Mutating a helical minibinder against a CBS-domain protein

Our target is a putative signal transduction protein with CBS domains from Gammaproteobacteria, possibly just one domain of the full protein. Its site combines a helix, neighbouring loops and a little strand.

Here is the target: MSAPKVTVQQVMTHRFVALDGIATVAEGVRQLREAGADALIINKRDSHDEYGLVLLSDIGKQVVARDRAADRVNLYEVMTKPVVSVSPQMDIRYCARLFERFSINQAPVEEAGAIVGLVSYRDLVLRGLE

And here is the starting binder, 94 residues long: DEREELEKEYREMIEEIENPQDRSIIKYIFKLLRRNGSKESLTKVKEIVEDYYEDESIIKHIIEILKLMLKYPDVFSDEQLEVIKELLEELIKR

This is the structural model for those sequences.
Amino acid sequence: MSAPKVTVQQVMTHRFVALDGIATVAEGVRQLREAGADALIINKRDSHDEYGLVLLSDIGKQVVARDRAADRVNLYEVMTKPVVSVSPQMDIRYCARLFERFSINQAPVEEAGAIVGLVSYRDLVLRGLE
Amino acid sequence: DEREELEKEYREMIEEIENPQDRSIIKYIFKLLRRNGSKESLTKVKEIVEDYYEDESIIKHIIEILKLMLKYPDVFSDEQLEVIKELLEELIKR
Repeated sequence: MSAPKVTVQQVMTHRFVALDGIATVAEGVRQLREAGADALIINKRDSHDEYGLVLLSDIGKQVVARDRAADRVNLYEVMTKPVVSVSPQMDIRYCARLFERFSINQAPVEEAGAIVGLVSYRDLVLRGLE
Repeated sequence: DEREELEKEYREMIEEIENPQDRSIIKYIFKLLRRNGSKESLTKVKEIVEDYYEDESIIKHIIEILKLMLKYPDVFSDEQLEVIKELLEELIKR
């Protein structure tokens, strides 16, 4: 057994926004713009719920492409829930294989039930191959 | 209550899985099966099980999580229980 060379924790971003699912897409977009973030974490409604994820592509496909009013669409309507999450300790090679297998390009990083970051193919390549 | 007991045993089971990739997959299956009656979520679970059918380590853990869920049937809807039972029966027979 060998230690992982590069882990998700080493390449993940802490730049993300968390919002309630009842917030509108318009509010989500404003928050993403202000934070310089690429994804929204949608908060659990209670302790028995799951986190949701809203990517820019979710908004593009479900709001922009369909000519919907962003201030009339709630985030829970366009989110993915549940989502595949990864651990901070995961080797980035395994993370990339998971992304390929599930046809995703970004995932929340979860530790002890809390979201501690986000990791994307961009992170894996641009930081992981340094 | 049963929900609290399920969550406690689930955490213990997940902590015993040493492989982080296996752990992520099992966690995702649990999340999908726990969702209230979503046909999309249940279909995803069936696809994942099919994709990993020949992976002995992952299938062993899937069997364990399915058995755990059946220990606490009041947590799940009839539709969820039907899928859990069907998957377990299929995997035990393989």

On the target, the helix presents Tyr94, Arg97, Leu98, Arg101 and Phe102. The loops supply His48 to Glu50, Lys81 to Ser87, Gln89 and Met90, and the strand supplies Glu110. The binder lays its second helix across this surface, with some contact from the first and third.

Every structure and binding effect here is a plausible computed estimate, and none has been measured. Each trial mutates the best binder so far, which we call the template, and is compared with it.

We begin with K44R, which appears to have no effect on predicted binding. Lys44, in the binder's third helix, has no lasting hold on the target, and arginine keeps the charge while only grazing the target's Phe102. The binder's Arg35 also loses its packing against the target's Lys81. We keep the template.

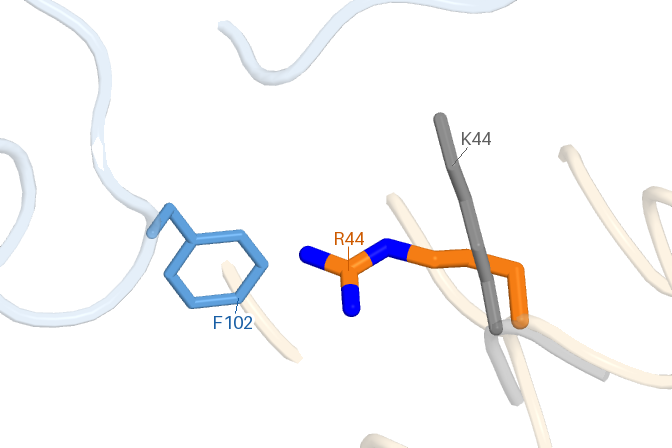
K44R near the target's Phe102, with the old side chain gray, the new one orange and target residues blue. Only one of the repeated predictions is pictured each time, with dashes for its possible hydrogen bonds; the description keeps to bonds found in a majority of the models.

Next come Y28S, K31I and R35L, which together are predicted to hinder binding severely. The variant cannot be placed reliably, so we look at what it gives up. The binder's Tyr28 covers the target's Pro82, Val83, Val84 and Phe102. Its Lys31 hydrogen-bonds to the target's Ser85 and forms a salt bridge with Glu110, while its Arg35 bonds to the backbone of the target's Lys81. With all three second-helix residues replaced, we cannot assign the blame.

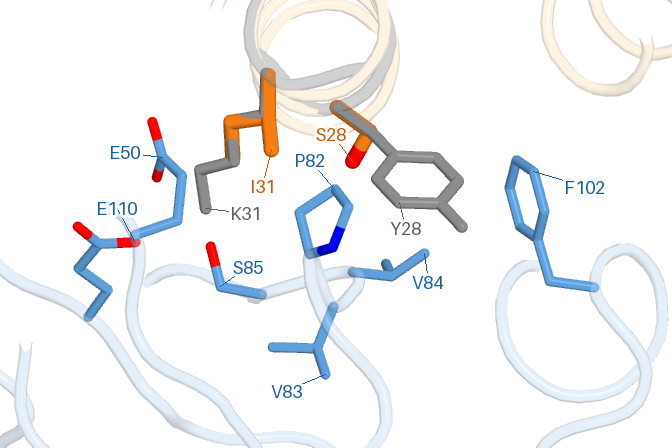
K31I and Y28S, laid onto the template's pose, near the target's Pro82 to Ser85, Phe102 and Glu110.

The following trial assesses D51N with Y52R, and modelled binding is weaker than the template's. In the third helix, Tyr52 rests against the target's Arg101 and hydrogen-bonds to it, while Asp51 just brushes it. The pose becomes uncertain, but removing a negative charge and adding a positive one beside an arginine plausibly causes repulsion.

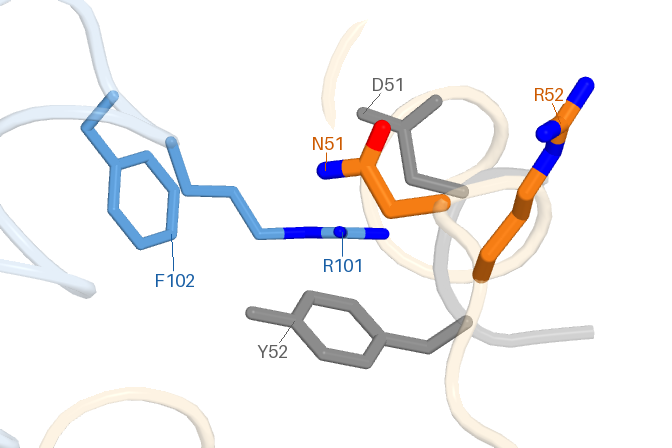
Y52R and D51N, laid onto the template's pose, by the target's Arg101 and Phe102.

With R23Q, predicted binding improves. Neither arginine nor glutamine at this second-helix position holds on to the target, so the contacts do not explain the gain. R23Q joins the template.

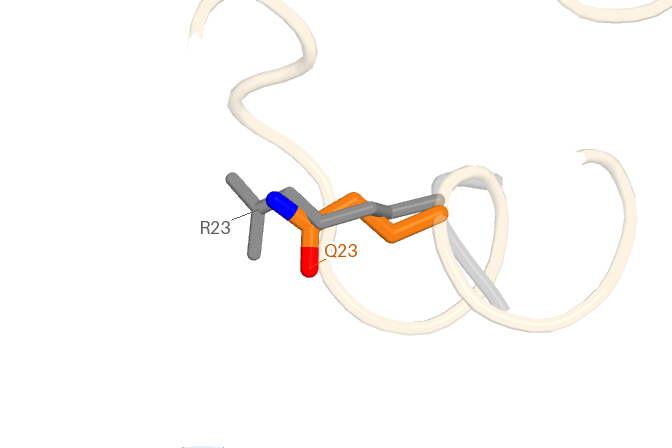
R23Q, with no target residue close enough to draw.

What R3G, E7N and Q21H do, basically, is leave predicted binding as it was. In the first helix, Gly3 gives up arginine's contact with the target's His48, and Asn7 gains a hydrogen bond to it. In the second, His21 settles against the target's Tyr94 and Leu98, which glutamine only skimmed. The binder's Arg34 loses its salt bridge to the target's Glu50. Gains and losses may cancel, and the template stays.

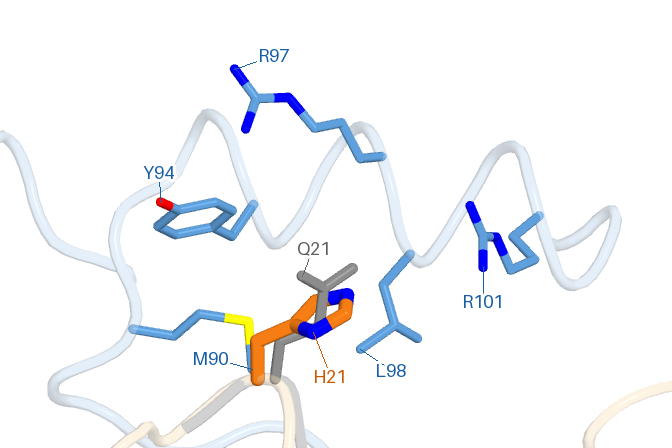
Q21H among the target's Met90, Tyr94, Arg97, Leu98 and Arg101.

Computationally, the binder carrying Q21K, K27R and L32P binds very unfavorably compared with the template, and its placement is unclear. Proline could disrupt the second helix just where Leu32 meets the target's Pro82. Lysine at 21 also brings positive charge near the target's Arg97, while Lys27 had only faint contacts to lose. None of these explanations is tested separately.

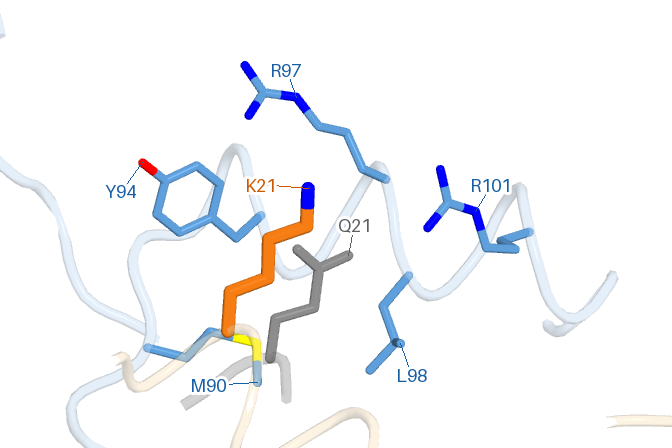
Q21K, laid onto the template's pose, near the target's Tyr94, Arg97, Leu98 and Arg101.

S24I with K27R appears to impair modelled binding greatly, again leaving no trustworthy pose. The binder's Ser24 hydrogen-bonds to the backbone of the target's Ser85. Isoleucine cannot make that bond and needs more room, a likely cause, although K27R may contribute.

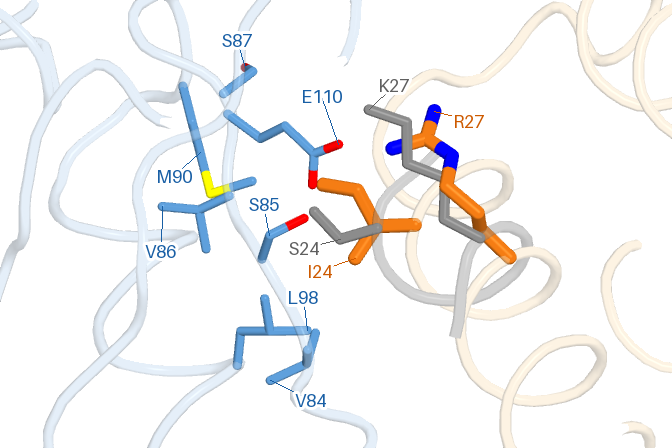
S24I and K27R by the target's Val84 to Ser87, Met90, Leu98 and Glu110.

For this binder, I25M with Y52F hinders predicted binding. Ile25, in the second helix, lies against the target's Leu98 and Phe102, whereas methionine keeps only Phe102. The binder's Phe52 still leans on the target's Arg101 but has no hydroxyl to bond with it. Either loss could matter.

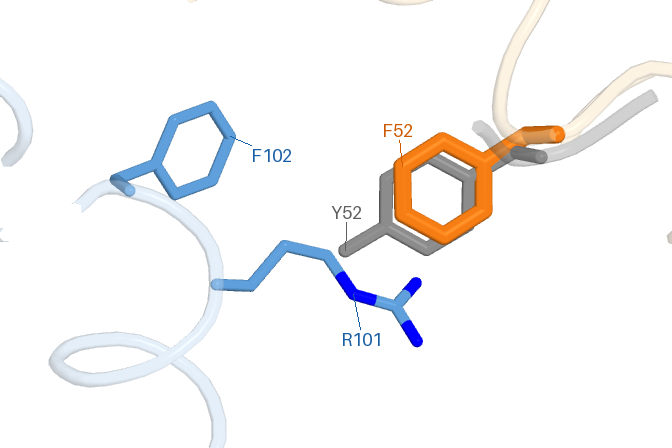
Y52F beside the target's Arg101 and Phe102.

Now we assess S24R with I48V, whose computed binding is far weaker than the template's, with no dependable pose. Arginine replaces the small serine that bonds to the target's backbone, and may simply not fit. Valine shortens the third-helix side chain that meets the target's Phe102, so there are two suspects.

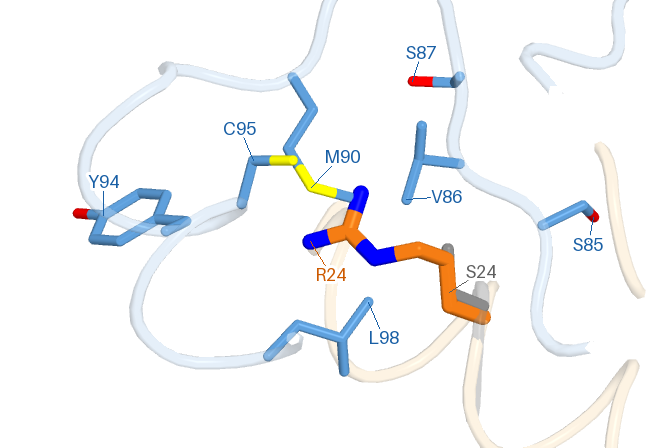
S24R, laid onto the template's pose, near the target's Ser85 to Ser87, Met90, Tyr94 and Leu98.

As for Q21M with L32M, predicted binding is essentially unaffected. Met21 nestles against the target's Tyr94 and Leu98, and Met32 preserves leucine's contact with the target's Pro82. As with histidine, closer packing at 21 brings no net gain in this combination. Neither mutation is kept.

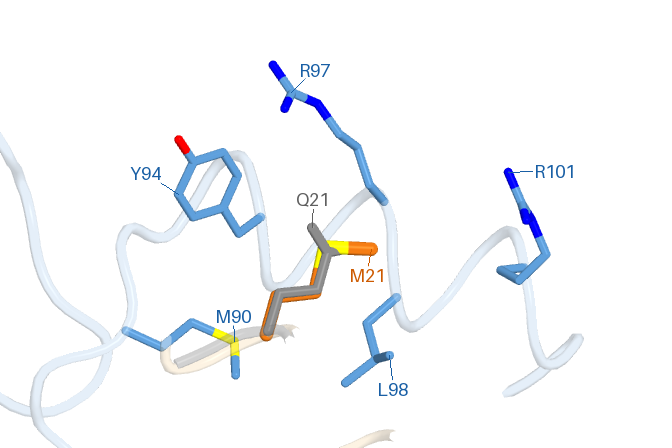
Q21M among the target's Met90, Tyr94, Arg97, Leu98 and Arg101.

What P20Q does is leave modelled binding about where it was. At the start of the second helix, glutamine keeps proline's contact with the target's Met90 and adds a hydrogen bond to Ser87. Such a bond may do little more than replace one to water. The template is unchanged.

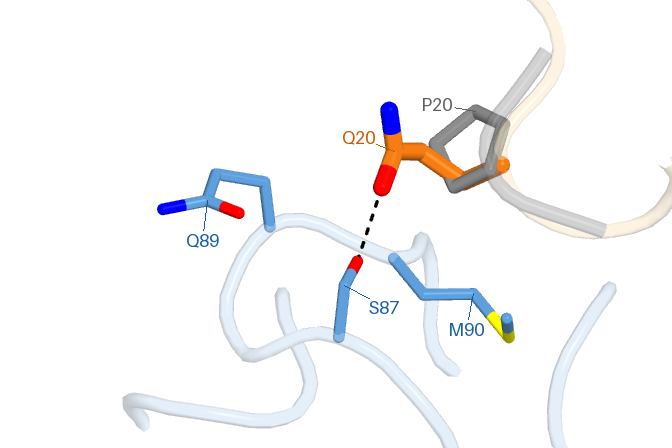
P20Q by the target's Ser87, Gln89 and Met90.

In the computation, the binder carrying P20Q, Q21E and E47R binds favorably compared with the template. Gln20 again bonds to the target's Ser87. Glu21 makes only glancing contacts, though its negative charge may suit the target's nearby Arg97 and Arg101. Arg47, in the third helix, makes no persistent contact, and the backbone of the binder's Asp51 gains a hydrogen bond to the target's Arg101. Since P20Q alone was neutral, the gain probably needs at least one of its companions. All three enter the template.

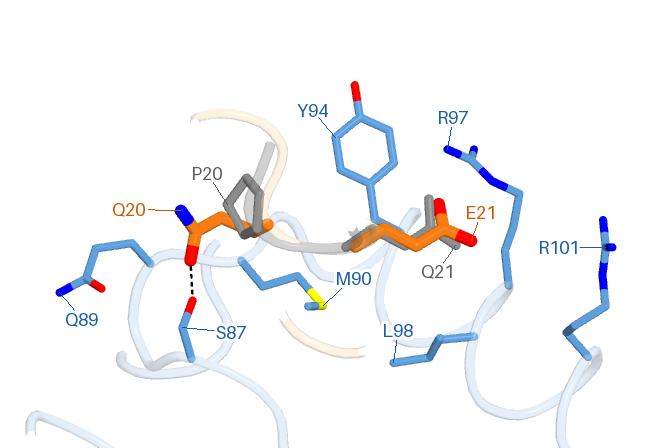
Q21E and P20Q near the target's Ser87, Met90, Tyr94, Arg97 and Arg101.

S24G, K27H and K31Y appear to impair predicted binding drastically, and no convincing pose emerges. Ser24's bond to the target's backbone goes, as does Lys31's bond to the target's Ser85. Both binder lysines form salt bridges with the target's Glu110 in this template, and neither replacement is a good substitute for that charge. Glycine may also loosen the helix.

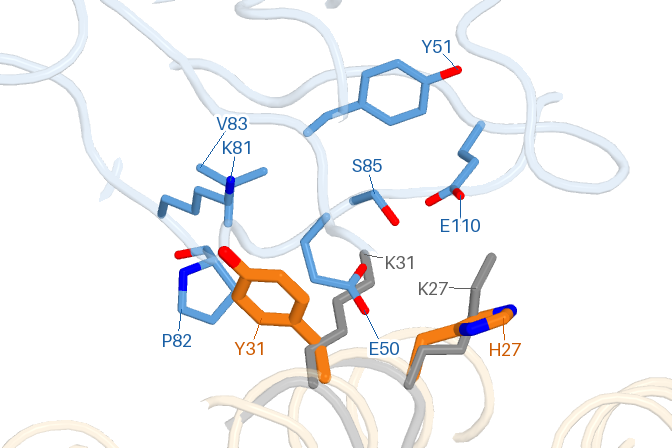
K31Y and K27H, laid onto the template's pose, near the target's Glu50, Pro82, Ser85 and Glu110.

We return to K44R, which for this binder is predicted to be binding-neutral. Neither side chain engages the target. The bond from the binder's Asp51 backbone to the target's Arg101 disappears, suggesting that it matters little. We keep lysine.

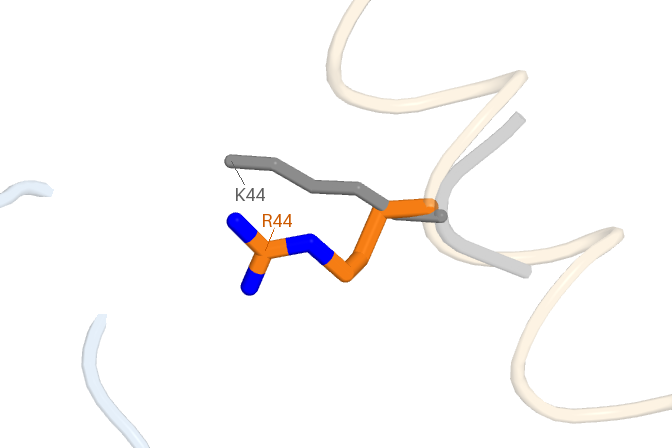
K44R, with no target residue within drawing range.

The next trial assesses Y28G alone, and expected binding is far weaker than the template's. Without the ring spanning the target's Pro82, Val83, Val84 and Phe102, the binder has no well-defined placement. This single mutation isolates Tyr28 as important, probably for filling that hydrophobic patch, though glycine may weaken the helix too.

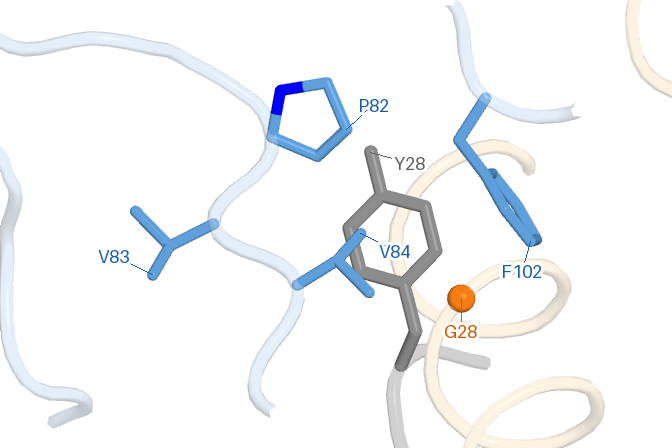
Y28G over the target's Pro82, Val83, Val84 and Phe102.

With R11I and L32A, predicted binding suffers. Position 11, in the first helix, stays clear of the target either way. Ala32 scarcely reaches the target's Pro82, and the binder loses the hydrogen bonds from Lys31 to the target's Ser85 and from Asp51 to the target's Arg101. Since methionine was tolerated at 32, lost bulk is the likelier cause.

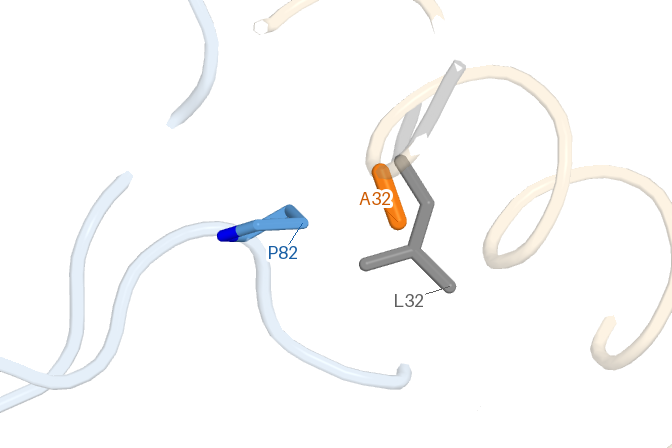
L32A beside the target's Pro82.

What R35L and D51I do is boost predicted binding. In the template, Arg35 sits near the target's Arg45 and Lys81, both also positive. Leucine removes that likely repulsion and fits against the target's Glu50, Lys81 and Pro82. Ile51 trades a backbone hydrogen bond for packing against the target's Arg101, and the binder's Tyr52 now reaches the target's Phe102. We cannot divide the credit, and both mutations carry forward. R35L was also in the earlier trio with Y28S and K31I, which suggests that those two caused that setback.

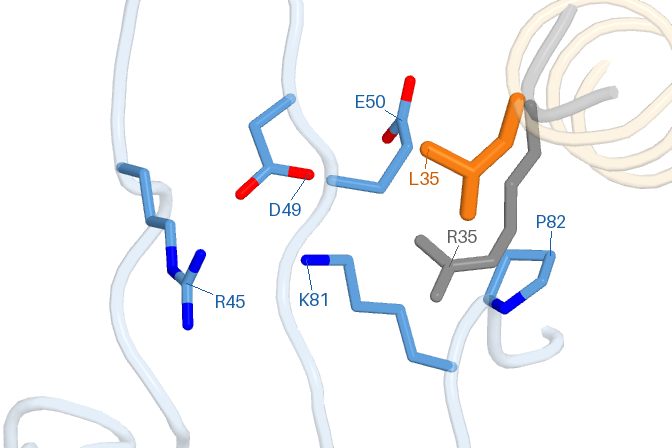
R35L near the target's Arg45, Glu50, Lys81 and Pro82.

Computationally, the binder carrying L35S binds unfavorably compared with the template. Serine loses leucine's contacts with the target's Glu50, Lys81 and Pro82. Both side chains are uncharged, so nonpolar bulk seems to count here. Leucine stays.

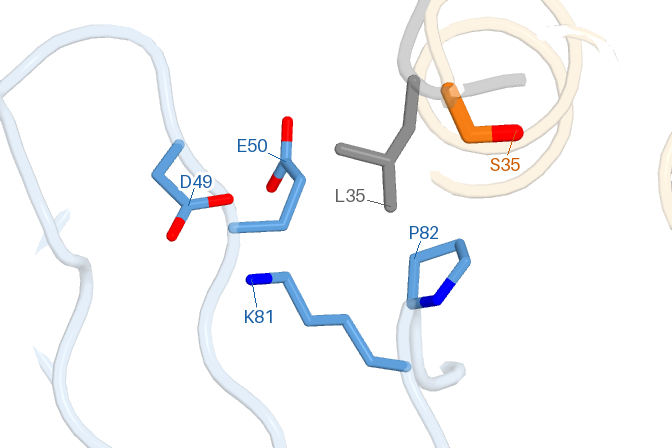
L35S by the target's Asp49, Glu50, Lys81 and Pro82.

The best design overall therefore carries P20Q, Q21E, R23Q, R35L, E47R and D51I. It is predicted to bind far better than the starting design, with a confidently modelled interface in which its Glu21 forms a salt bridge with the target's Arg101.

Its sequence is: DEREELEKEYREMIEEIENQEDQSIIKYIFKLLRLNGSKESLTKVKRIVEIYYEDESIIKHIIEILKLMLKYPDVFSDEQLEVIKELLEELIKR

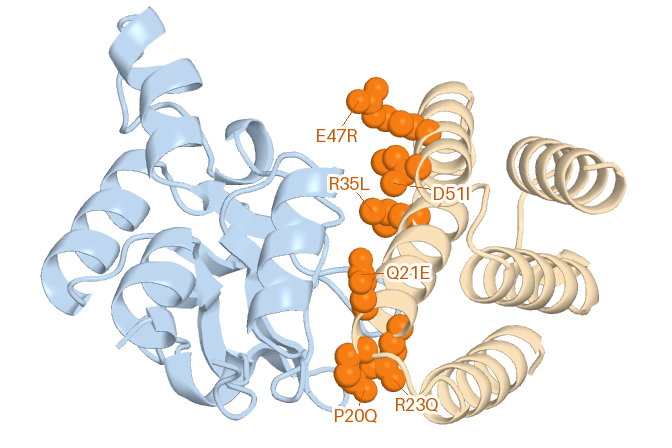
The final complex, with the target pale blue, the binder pale orange and side chains that differ from the start as orange spheres.

So what does this target want? The predictions favor a second helix anchored by Tyr28, with sizeable nonpolar side chains at 25, 32 and 35 covering the target's surface from Leu98 and Phe102 to Pro82. They favor keeping the small Ser24 against the target's backbone and Lys31 by its Ser85 and Glu110, although those positions were only changed alongside others. From the third helix, Ile48, Ile51 and Tyr52 complete the packing around the target's Arg101 and Phe102. Position 21 tolerates several side chains, with glutamate in the best design, and Gln23 helps for reasons the contacts leave open.

The predictions argue against shrinking 28 or 35 and, more tentatively, against shrinking 32, crowding 24, putting proline midway along the second helix, or aiming positive charge at the target's Lys81, Arg97 and Arg101.